The target is an L,D-transpeptidase from Opitutae, possibly a single domain of the enzyme.

Target sequence: MERASALGIKPTNDRLVASIASQRLLWFSGDRLLRTLVMSTGRNPPSCREGSEGTPTGLHRAADRIGRDQPAGMVFTSRLPQGRCWPEFPSKEQAGNLITTRIIRLRGLEPGHNAGPGVDTYDRYVYIHGTNHPDRLGRPQSAGCLLLGDDDLIELFDRLEDGALVWITPD

Starting minibinder: SLEEIVEILKEILKILRKEQKILDKILEKDKNLSAEEEKTIVEILAELQFMSGYVFEIKQEIQEIIKKKKKQ

Here is the predicted structure of the unmutated complex.
Amino acid sequence: MERASALGIKPTNDRLVASIASQRLLWFSGDRLLRTLVMSTGRNPPSCREGSEGTPTGLHRAADRIGRDQPAGMVFTSRLPQGRCWPEFPSKEQAGNLITTRIIRLRGLEPGHNAGPGVDTYDRYVYIHGTNHPDRLGRPQSAGCLLLGDDDLIELFDRLEDGALVWITPD
Amino acid sequence: SLEEIVEILKEILKILRKEQKILDKILEKDKNLSAEEEKTIVEILAELQFMSGYVFEIKQEIQEIIKKKKKQ
């Protein structure tokens, strides 16, 4: 992790590399690639700016984990489970993107780029979370968050070390 | 024009999402909220989220119409 060293940040054993261009999330343990996960990112061009609806780039940390032990498909509002899974909602309420299954909130580690006023990944509420449109995975579709399929997300949520580094690149 | 409608929908989305962010910050940071106040704010946020979804999908539909016309 050349970027982590340049910022004086200790590498974590588990690390994630999110490739916006490929719509894939790579999960490393040490130098070994454990998984390549199908992912969706923001529909708008990558951006760290608040209000851009783009996926922020650069070095992040997996911070808050919310939704442990919830069933797959559980819908969240403001990090609170609503008590119903997304297929139980009226079809009209399923039209937009819902936050489902698990939430891993991201925190930017690069002051002035993805951390700080106007460009703060954490304050923008950017997550890794599930989707109520799994047929759209692998293509940009969100307002900036990283979307995964339920099985991949649950495995990642359960096994990723606390504070694992997450590198998000436009490439 | 269809382009004018798209711009209006973009502005509506900005407003809805701004309201969501303000309320979400209140839930996260205001320690003086009663249980009833929190419940009400969560319900409002859920409604704003659904409204944002509707508006976004309408915008996408109109943009597809515009995109088709440009290729003709």
């Amino acid at each position: 992790m050349e970027r982590a060293s340049a910022l004086g940040i200790k590498p974590t054993n588990d690390r994630l590399v999110a490739s916006i261009a490929s719509q894939r999330l790579l999960w490393f343990s040490g130098d070994r690639l454990l998984r390549t996960l199908v992912m969706s990112t923001g529909r708008n061009p990558p951006s760290c700016r608040e209000g851009s609806e783009g996926t922020p780039t650069g070095l992040h940390r997996a911070a808050d984990r919310i939704g442990r032990d919830q069933p797959a498909g559980m819908v969240f509002t403001s990090r609170l489970p609503q008590g119903r899974c997304w297929p139980e909602f009226p079809s009209k309420e399923q039209a937009g993107n819902l936050i489902t299954t698990r939430i891993i909130r991201l925190r930017g580690l690069e002051p002035g780029h993805n951390a700080g006023p106007g460009v703060d990944t954490y304050d923008r509420y950017v997550y890794i979370h599930g989707t109520n449109h799994p047929d759209r995975l692998g293509r940009p579709q969100s307002a900036g968050c990283l979307l995964l399929g339920d099985d991949d997300l649950i495995e990642l949520f359960d096994r990723l070390e606390d504070g694992a580094l997450v590198w998000i690149t436009p490439d | 024009s269809l382009e004018e409608i798209v711009e209006i929908l973009k502005e509506i989305l900005k407003i809805l999402r701004k309201e969501q962010k303000i309320l979400d910050k209140i839930l996260e940071k205001d320690k003086n909220l009663s249980a009833e106040e929190e419940k009400t704010i969560v319900e409002i946020l859920a409604e704003l989220q659904f409204m944002s979804g509707y508006v976004f999908e309408i915008k996408q539909e109109i943009q597809e119409i515009i995109k088709k016309k440009k290729k003709q």

All structures and effects described here come from a structural model and are plausible predictions that no experiment has verified.

## Candidate 1

K21I, in the binder's first helix, strengthens predicted binding and gives the new working design. The starting binder cannot be placed reliably on the target, and its new Ile21 makes no consistent contact, so the contacts leave the gain unexplained.

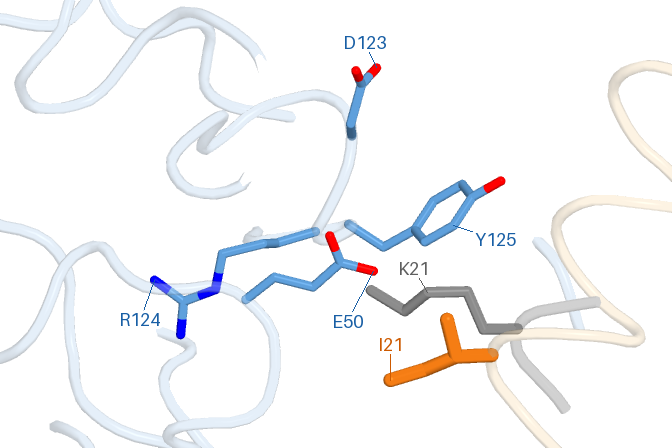
K21I near target Glu50, Asp123, Arg124 and Tyr125, with the old side chain gray, the new one orange and target residues blue. These views use one predicted model apiece and draw its polar contacts as dashes; the text counts only contacts that most of the models share.

## Candidate 2

With R17K + K29A + Y54W + E57K, predicted binding is much weaker, and the working design stands. Before substitution, binder Tyr54 rests against target Lys92, while the other three positions only graze the target. Afterwards there is no dependable pose, and no single change can be blamed.

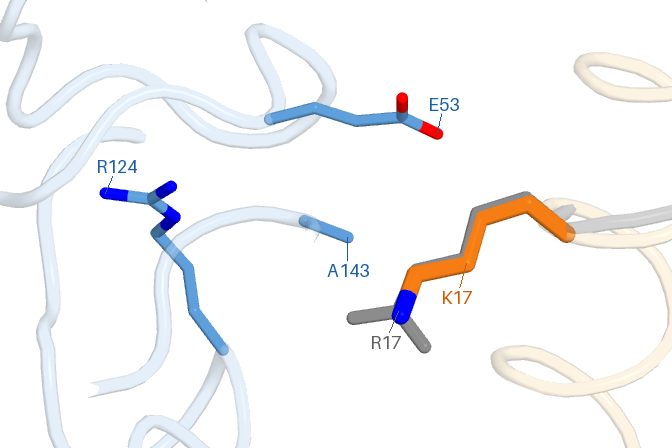
R17K, overlaid on the earlier pose, with target Glu53, Arg124 and Ala143.

## Candidate 3

R17E + L27I + Y54I weakens predicted binding and is dropped. The binder's placement becomes uncertain. Its Arg17 had brushed target Glu53, which a glutamate might repel, but removing the Tyr54 ring from target Lys92 could matter as much. Binder Leu27 had only skimmed target Ser78.

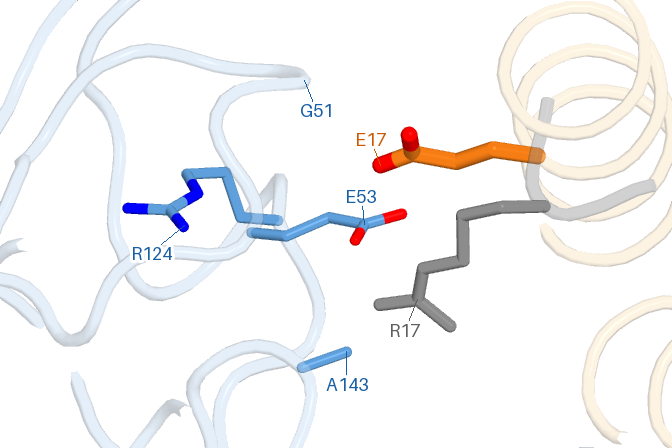
R17E with target Gly51, Glu53, Arg124 and Ala143.

## Candidate 4

Predicted binding is weaker with E28L, so the binder keeps Glu28. This first-helix residue forms a salt bridge with target Arg105 and both hydrogen-bonds to and packs against target Tyr125. Leucine can make neither polar interaction, which probably explains why the pose is no longer well defined.

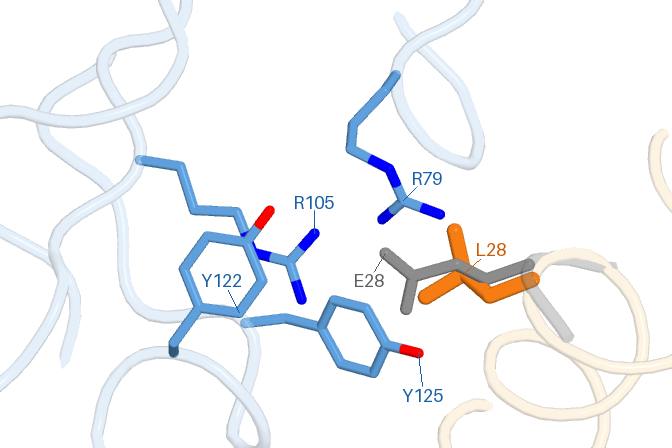
E28L, overlaid on the earlier pose, with target Arg79, Arg105, Tyr122 and Tyr125.

## Candidate 5

K25R + A46Q gives stronger predicted binding, and both substitutions enter the working design. Binder Arg25 preserves the lysine's salt bridge to target Glu50 and its packing on Tyr125, while its guanidinium group can add a hydrogen bond to the target's Asp123 backbone. On the second helix, binder Ala46 hardly reached target Thr77, whereas glutamine hydrogen-bonds to and packs against Thr77 and Gln82. Either substitution could supply the gain.

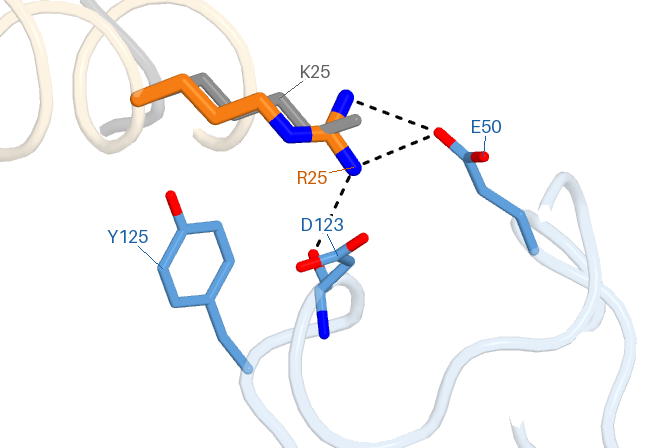
K25R with target Glu50, Asp123 and Tyr125.

## Candidate 6

R17Q + D24N + L45V + F56N strengthens predicted binding and is carried forward. Binder Gln17 replaces glancing contacts with hydrogen bonds to the target backbone at Glu53 and Ala143. Binder Asn24 gives up a salt bridge to target Arg79, keeps its hydrogen bond to Ser78 and gains one from its own backbone to Tyr125. Binder Val45 still lies against target Thr77, and binder Asn56 adds a hydrogen bond where phenylalanine only packed on target Arg43.

Elsewhere, binder Ile21 now meets target Glu50 and Arg124, and binder Lys18 meets target Gly51, although binder Gln46 loses target Gln82. Neutral amides seem to suit these polar loops, but their contributions cannot be separated.

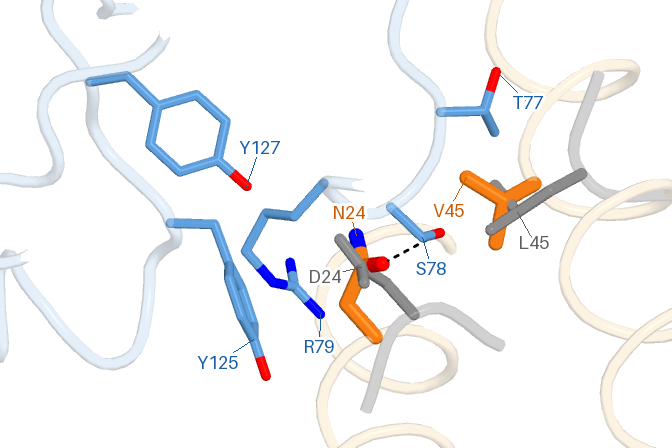
D24N and L45V with target Thr77, Ser78, Arg79, Tyr125 and Tyr127.

## Candidate 7

K14I makes predicted binding much weaker and is discarded. Binder Lys14 packs against target Ser52, and with isoleucine the model finds no reliable pose. A branched hydrophobic group may suit this polar loop poorly, though so modest a contact hardly explains the size of the loss.

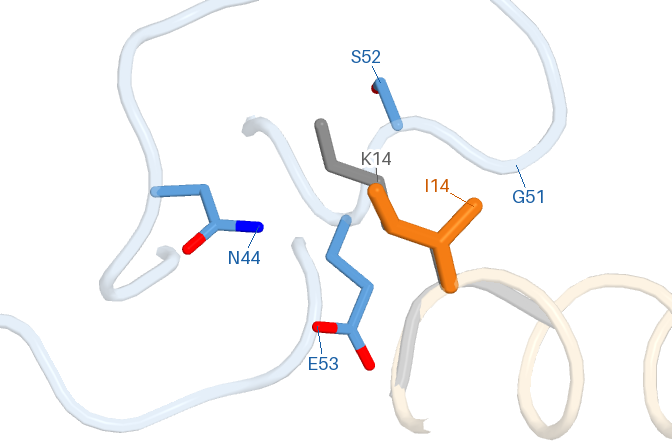
K14I, overlaid on the earlier pose, with target Asn44, Gly51, Ser52 and Glu53.

## Candidate 8

For K14H + R25I + E28Q + E57K, predicted binding is far weaker, and none is retained. The binder loses the charges that pair its Arg25 with target Glu50 and its Glu28 with target Arg79 and Arg105. That may be why no clear pose remains, although the residues touching target Ser52 and Ala95 also change.

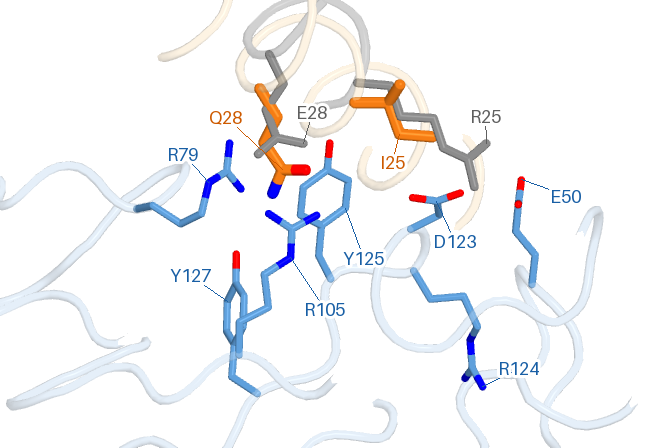
R25I and E28Q, overlaid on the earlier pose, with target Glu50, Arg79, Arg105, Asp123, Arg124, Tyr125 and Tyr127.

## Candidate 9

V42H weakens predicted binding sharply, so valine stays. Binder Val42, on the second helix, sits against target Thr77, and histidine leaves the placement unresolved. A larger, more polar ring probably fits this contact badly.

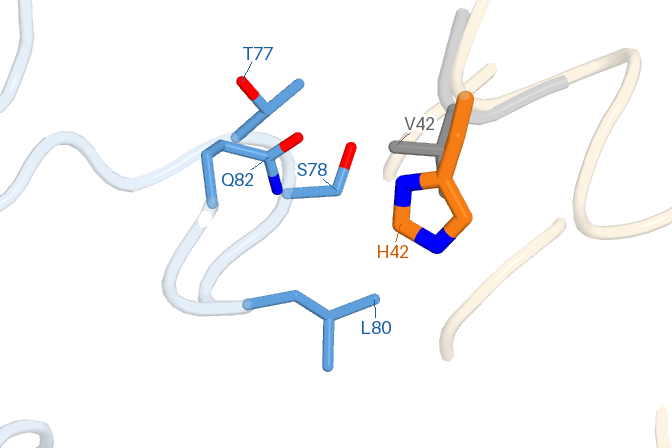
V42H, overlaid on the earlier pose, with target Thr77, Ser78, Leu80 and Gln82.

## Candidate 10

L13M + N24A + F50L + Y54F yields much weaker predicted binding and is set aside. No dependable pose survives. Alanine cannot reproduce the hydrogen bond from binder Asn24 to target Ser78, and leucine removes the binder's Phe50 ring from target Glu93 and Leu98. Either loss could contribute, as could the milder changes at binder positions 13 and 54.

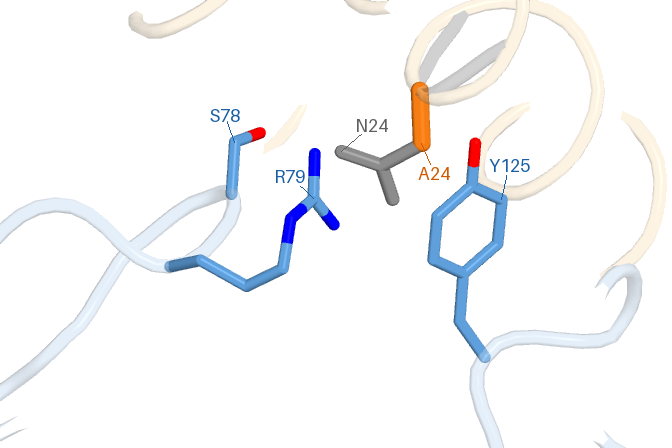
N24A, overlaid on the earlier pose, with target Ser78, Arg79 and Tyr125.

## Candidate 11

Predicted binding is much weaker with V45A + Q46W + N56D + E57I, and the working design is unchanged. Binder Trp46 spreads across target Thr77, Phe89, Glu93 and Leu98 but forfeits the hydrogen bond to Thr77. Binder Ala45 scarcely reaches the target, while binder Ile57 still touches target Ala95. Binder Asp56 loses target Arg43 despite their opposite charges, and binder Gln17 loses its hydrogen bonds. The added hydrophobic surface apparently cannot compensate.

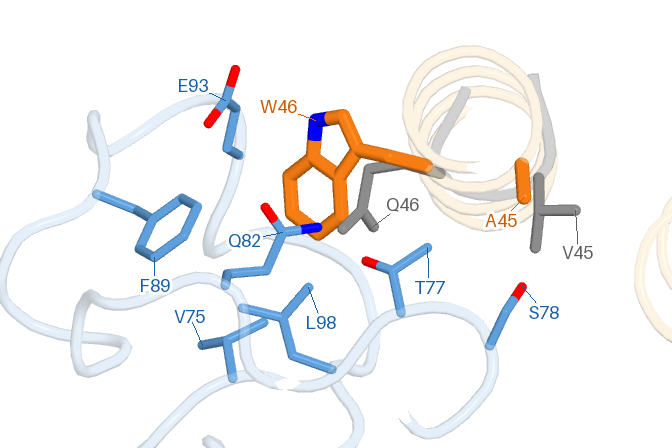
Q46W and V45A with target Val75, Thr77, Ser78, Gln82, Phe89, Glu93 and Leu98.

## Candidate 12

N24D + F50L produces far weaker predicted binding and is not adopted. Binder Asp24 regains the salt bridge to target Arg79, but its backbone now bonds to Arg79 instead of Tyr125. Binder Leu50 touches target Lys92 and Glu93, leaving Leu98. New hydrogen bonds form to target Gln82 and Lys92, yet those from binder Gln17 disappear. The binder seems to shift, so an extra salt bridge need not improve the whole interface.

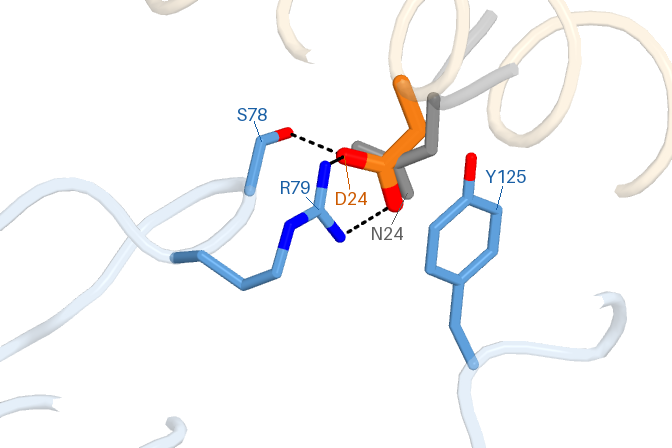
N24D with target Ser78, Arg79 and Tyr125.

## Candidate 13

With E28I + F50W, predicted binding is much weaker and the candidate is abandoned. The pose becomes indeterminate. Isoleucine cannot replace the salt bridges of binder Glu28, echoing E28L, and tryptophan may crowd the site that binder Phe50 occupies against target Glu93 and Leu98.

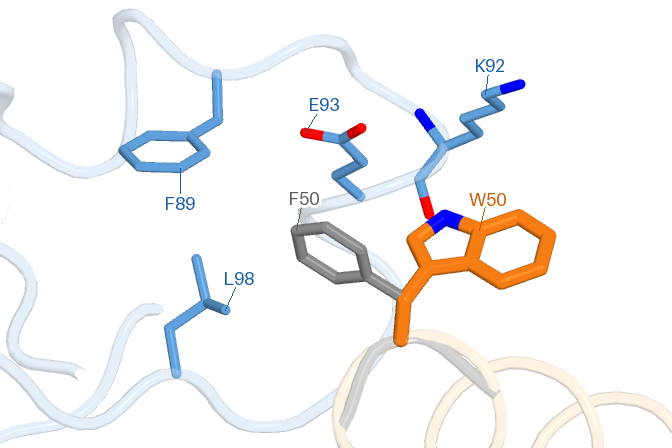
F50W, overlaid on the earlier pose, with target Phe89, Lys92, Glu93 and Leu98.

## Candidate 14

R25A + Q46L weakens predicted binding and is not kept. Binder Ala25 retains only its backbone hydrogen bond to target Tyr125, losing Glu50 and Asp123. Binder Leu46 merely grazes target Thr77, to which glutamine hydrogen-bonded. Contacts from binder Gln17, Lys18 and Ile21 also recede, suggesting that the replaced side chains help seat the first helix.

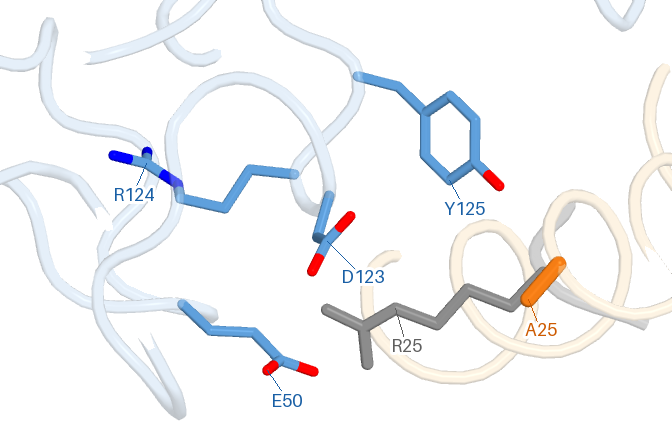
R25A with target Glu50, Asp123, Arg124 and Tyr125.

## Candidate 15

L13T + R25K + V45Y + G53T leaves predicted binding far weaker and is discarded. No convincing pose emerges. Binder position 25 accommodated lysine earlier, so the added bulk of binder Tyr45 beside target Thr77, or of binder Thr53 beside target Gly96, may be the greater difficulty.

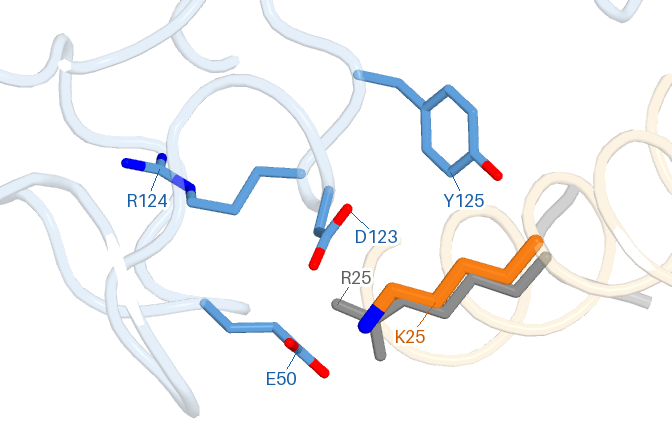
R25K, overlaid on the earlier pose, with target Glu50, Asp123, Arg124 and Tyr125.

## Candidate 16

Predicted binding is much weaker for E28G + V45L + F50R, and the working design remains. The model cannot place this binder reliably. Glycine removes the acid facing target Arg79 and Arg105 and may loosen the helix, while arginine brings a charge beside target Leu98. Leucine at binder position 45 was tolerated earlier, making it a less likely cause.

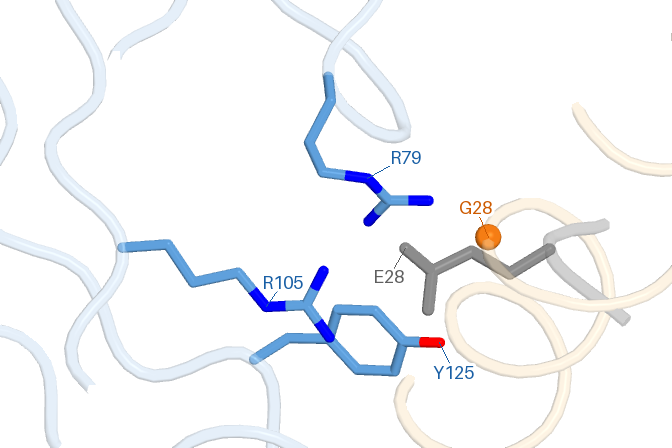
E28G, overlaid on the earlier pose, with target Arg79, Arg105 and Tyr125.

## Candidate 17

E28Y + V42K + F50Y + K59P greatly weakens predicted binding and is dropped. The pose is again uncertain. The binder loses its Glu28 salt bridges and alters its packing on target Thr77 and Leu98. Replacing binder Lys59 removes a like charge near target Arg43, but proline is apt to disrupt the second helix.

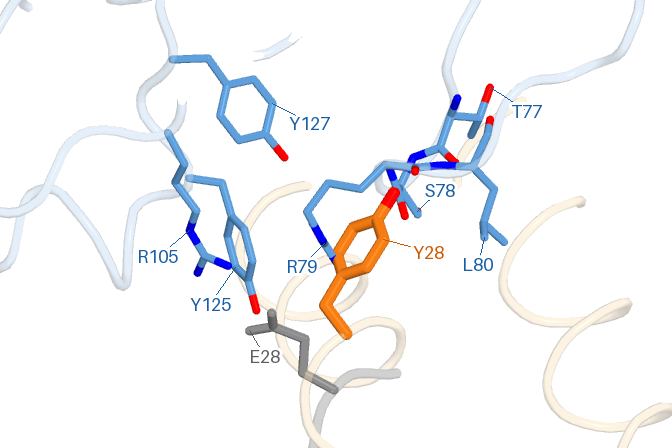
E28Y, overlaid on the earlier pose, with target Thr77, Ser78, Arg79, Leu80, Arg105, Tyr125 and Tyr127.

## Candidate 18

K18Q + E28D + Q60E strengthens predicted binding and becomes the working design. Binder Gln18 hydrogen-bonds to and packs against target Glu50, whereas lysine only touched target Gly51. The shorter binder Asp28 keeps target Arg79 and Tyr125 but loses Arg105, so that particular salt bridge appears dispensable. Binder position 60 makes no stable contact before or after. The new bond from Gln18 is a plausible source of the gain, though it is not tested alone.

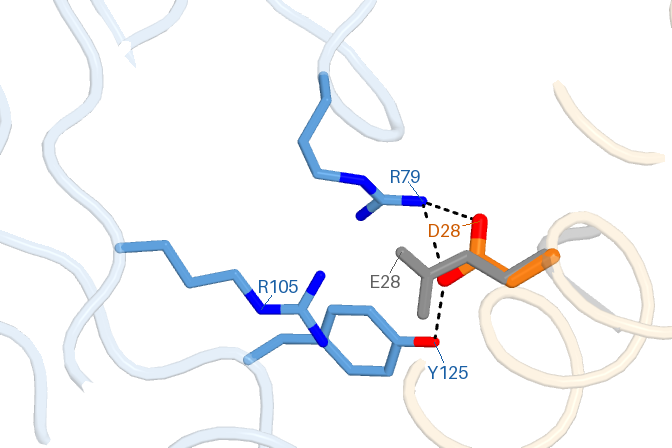
E28D with target Arg79, Arg105 and Tyr125.

## The final design

Candidate 18 is the best design overall, with far stronger predicted binding than the start and a confidently modelled interface.

Final sequence: SLEEIVEILKEILKILQQEQIILNRILDKDKNLSAEEEKTIVEIVQELQFMSGYVNEIKEEIQEIIKKKKKQ

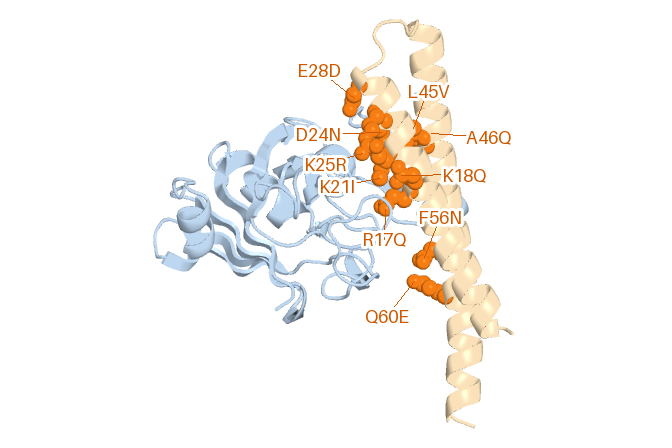
The final complex, with the target pale blue, the binder pale orange and side chains that differ from the start as orange spheres.

On the binder's first helix, the predictions favor a polar network around target Tyr125. It comprises an acid at position 28 for target Arg79, arginine at 25 for target Glu50 and the Asp123 backbone, and asparagine at 24 for target Ser78. Binder Ile21 packs against target Glu50, Arg124 and Tyr125, and glutamines at 17 and 18 hydrogen-bond to the target's loops.

On the second helix, they favor compact valines at 42 and 45 and glutamine at 46, all against target Thr77. Binder Phe50 covers target Phe89, Glu93 and Leu98, while binder Tyr54 and Glu57 rest on target Lys92 and Ala95. Binder Gln49 and Asn56 hydrogen-bond to the target's Asn97 backbone and Arg43, respectively.

The clearest warnings, from single substitutions in the binder, are against leucine at 28, isoleucine at 14 and histidine at 42. The predictions also disfavor replacing Phe50, adding bulk near target Thr77 and trading hydrogen-bonding side chains for hydrophobic ones, although that evidence comes mostly from combined substitutions.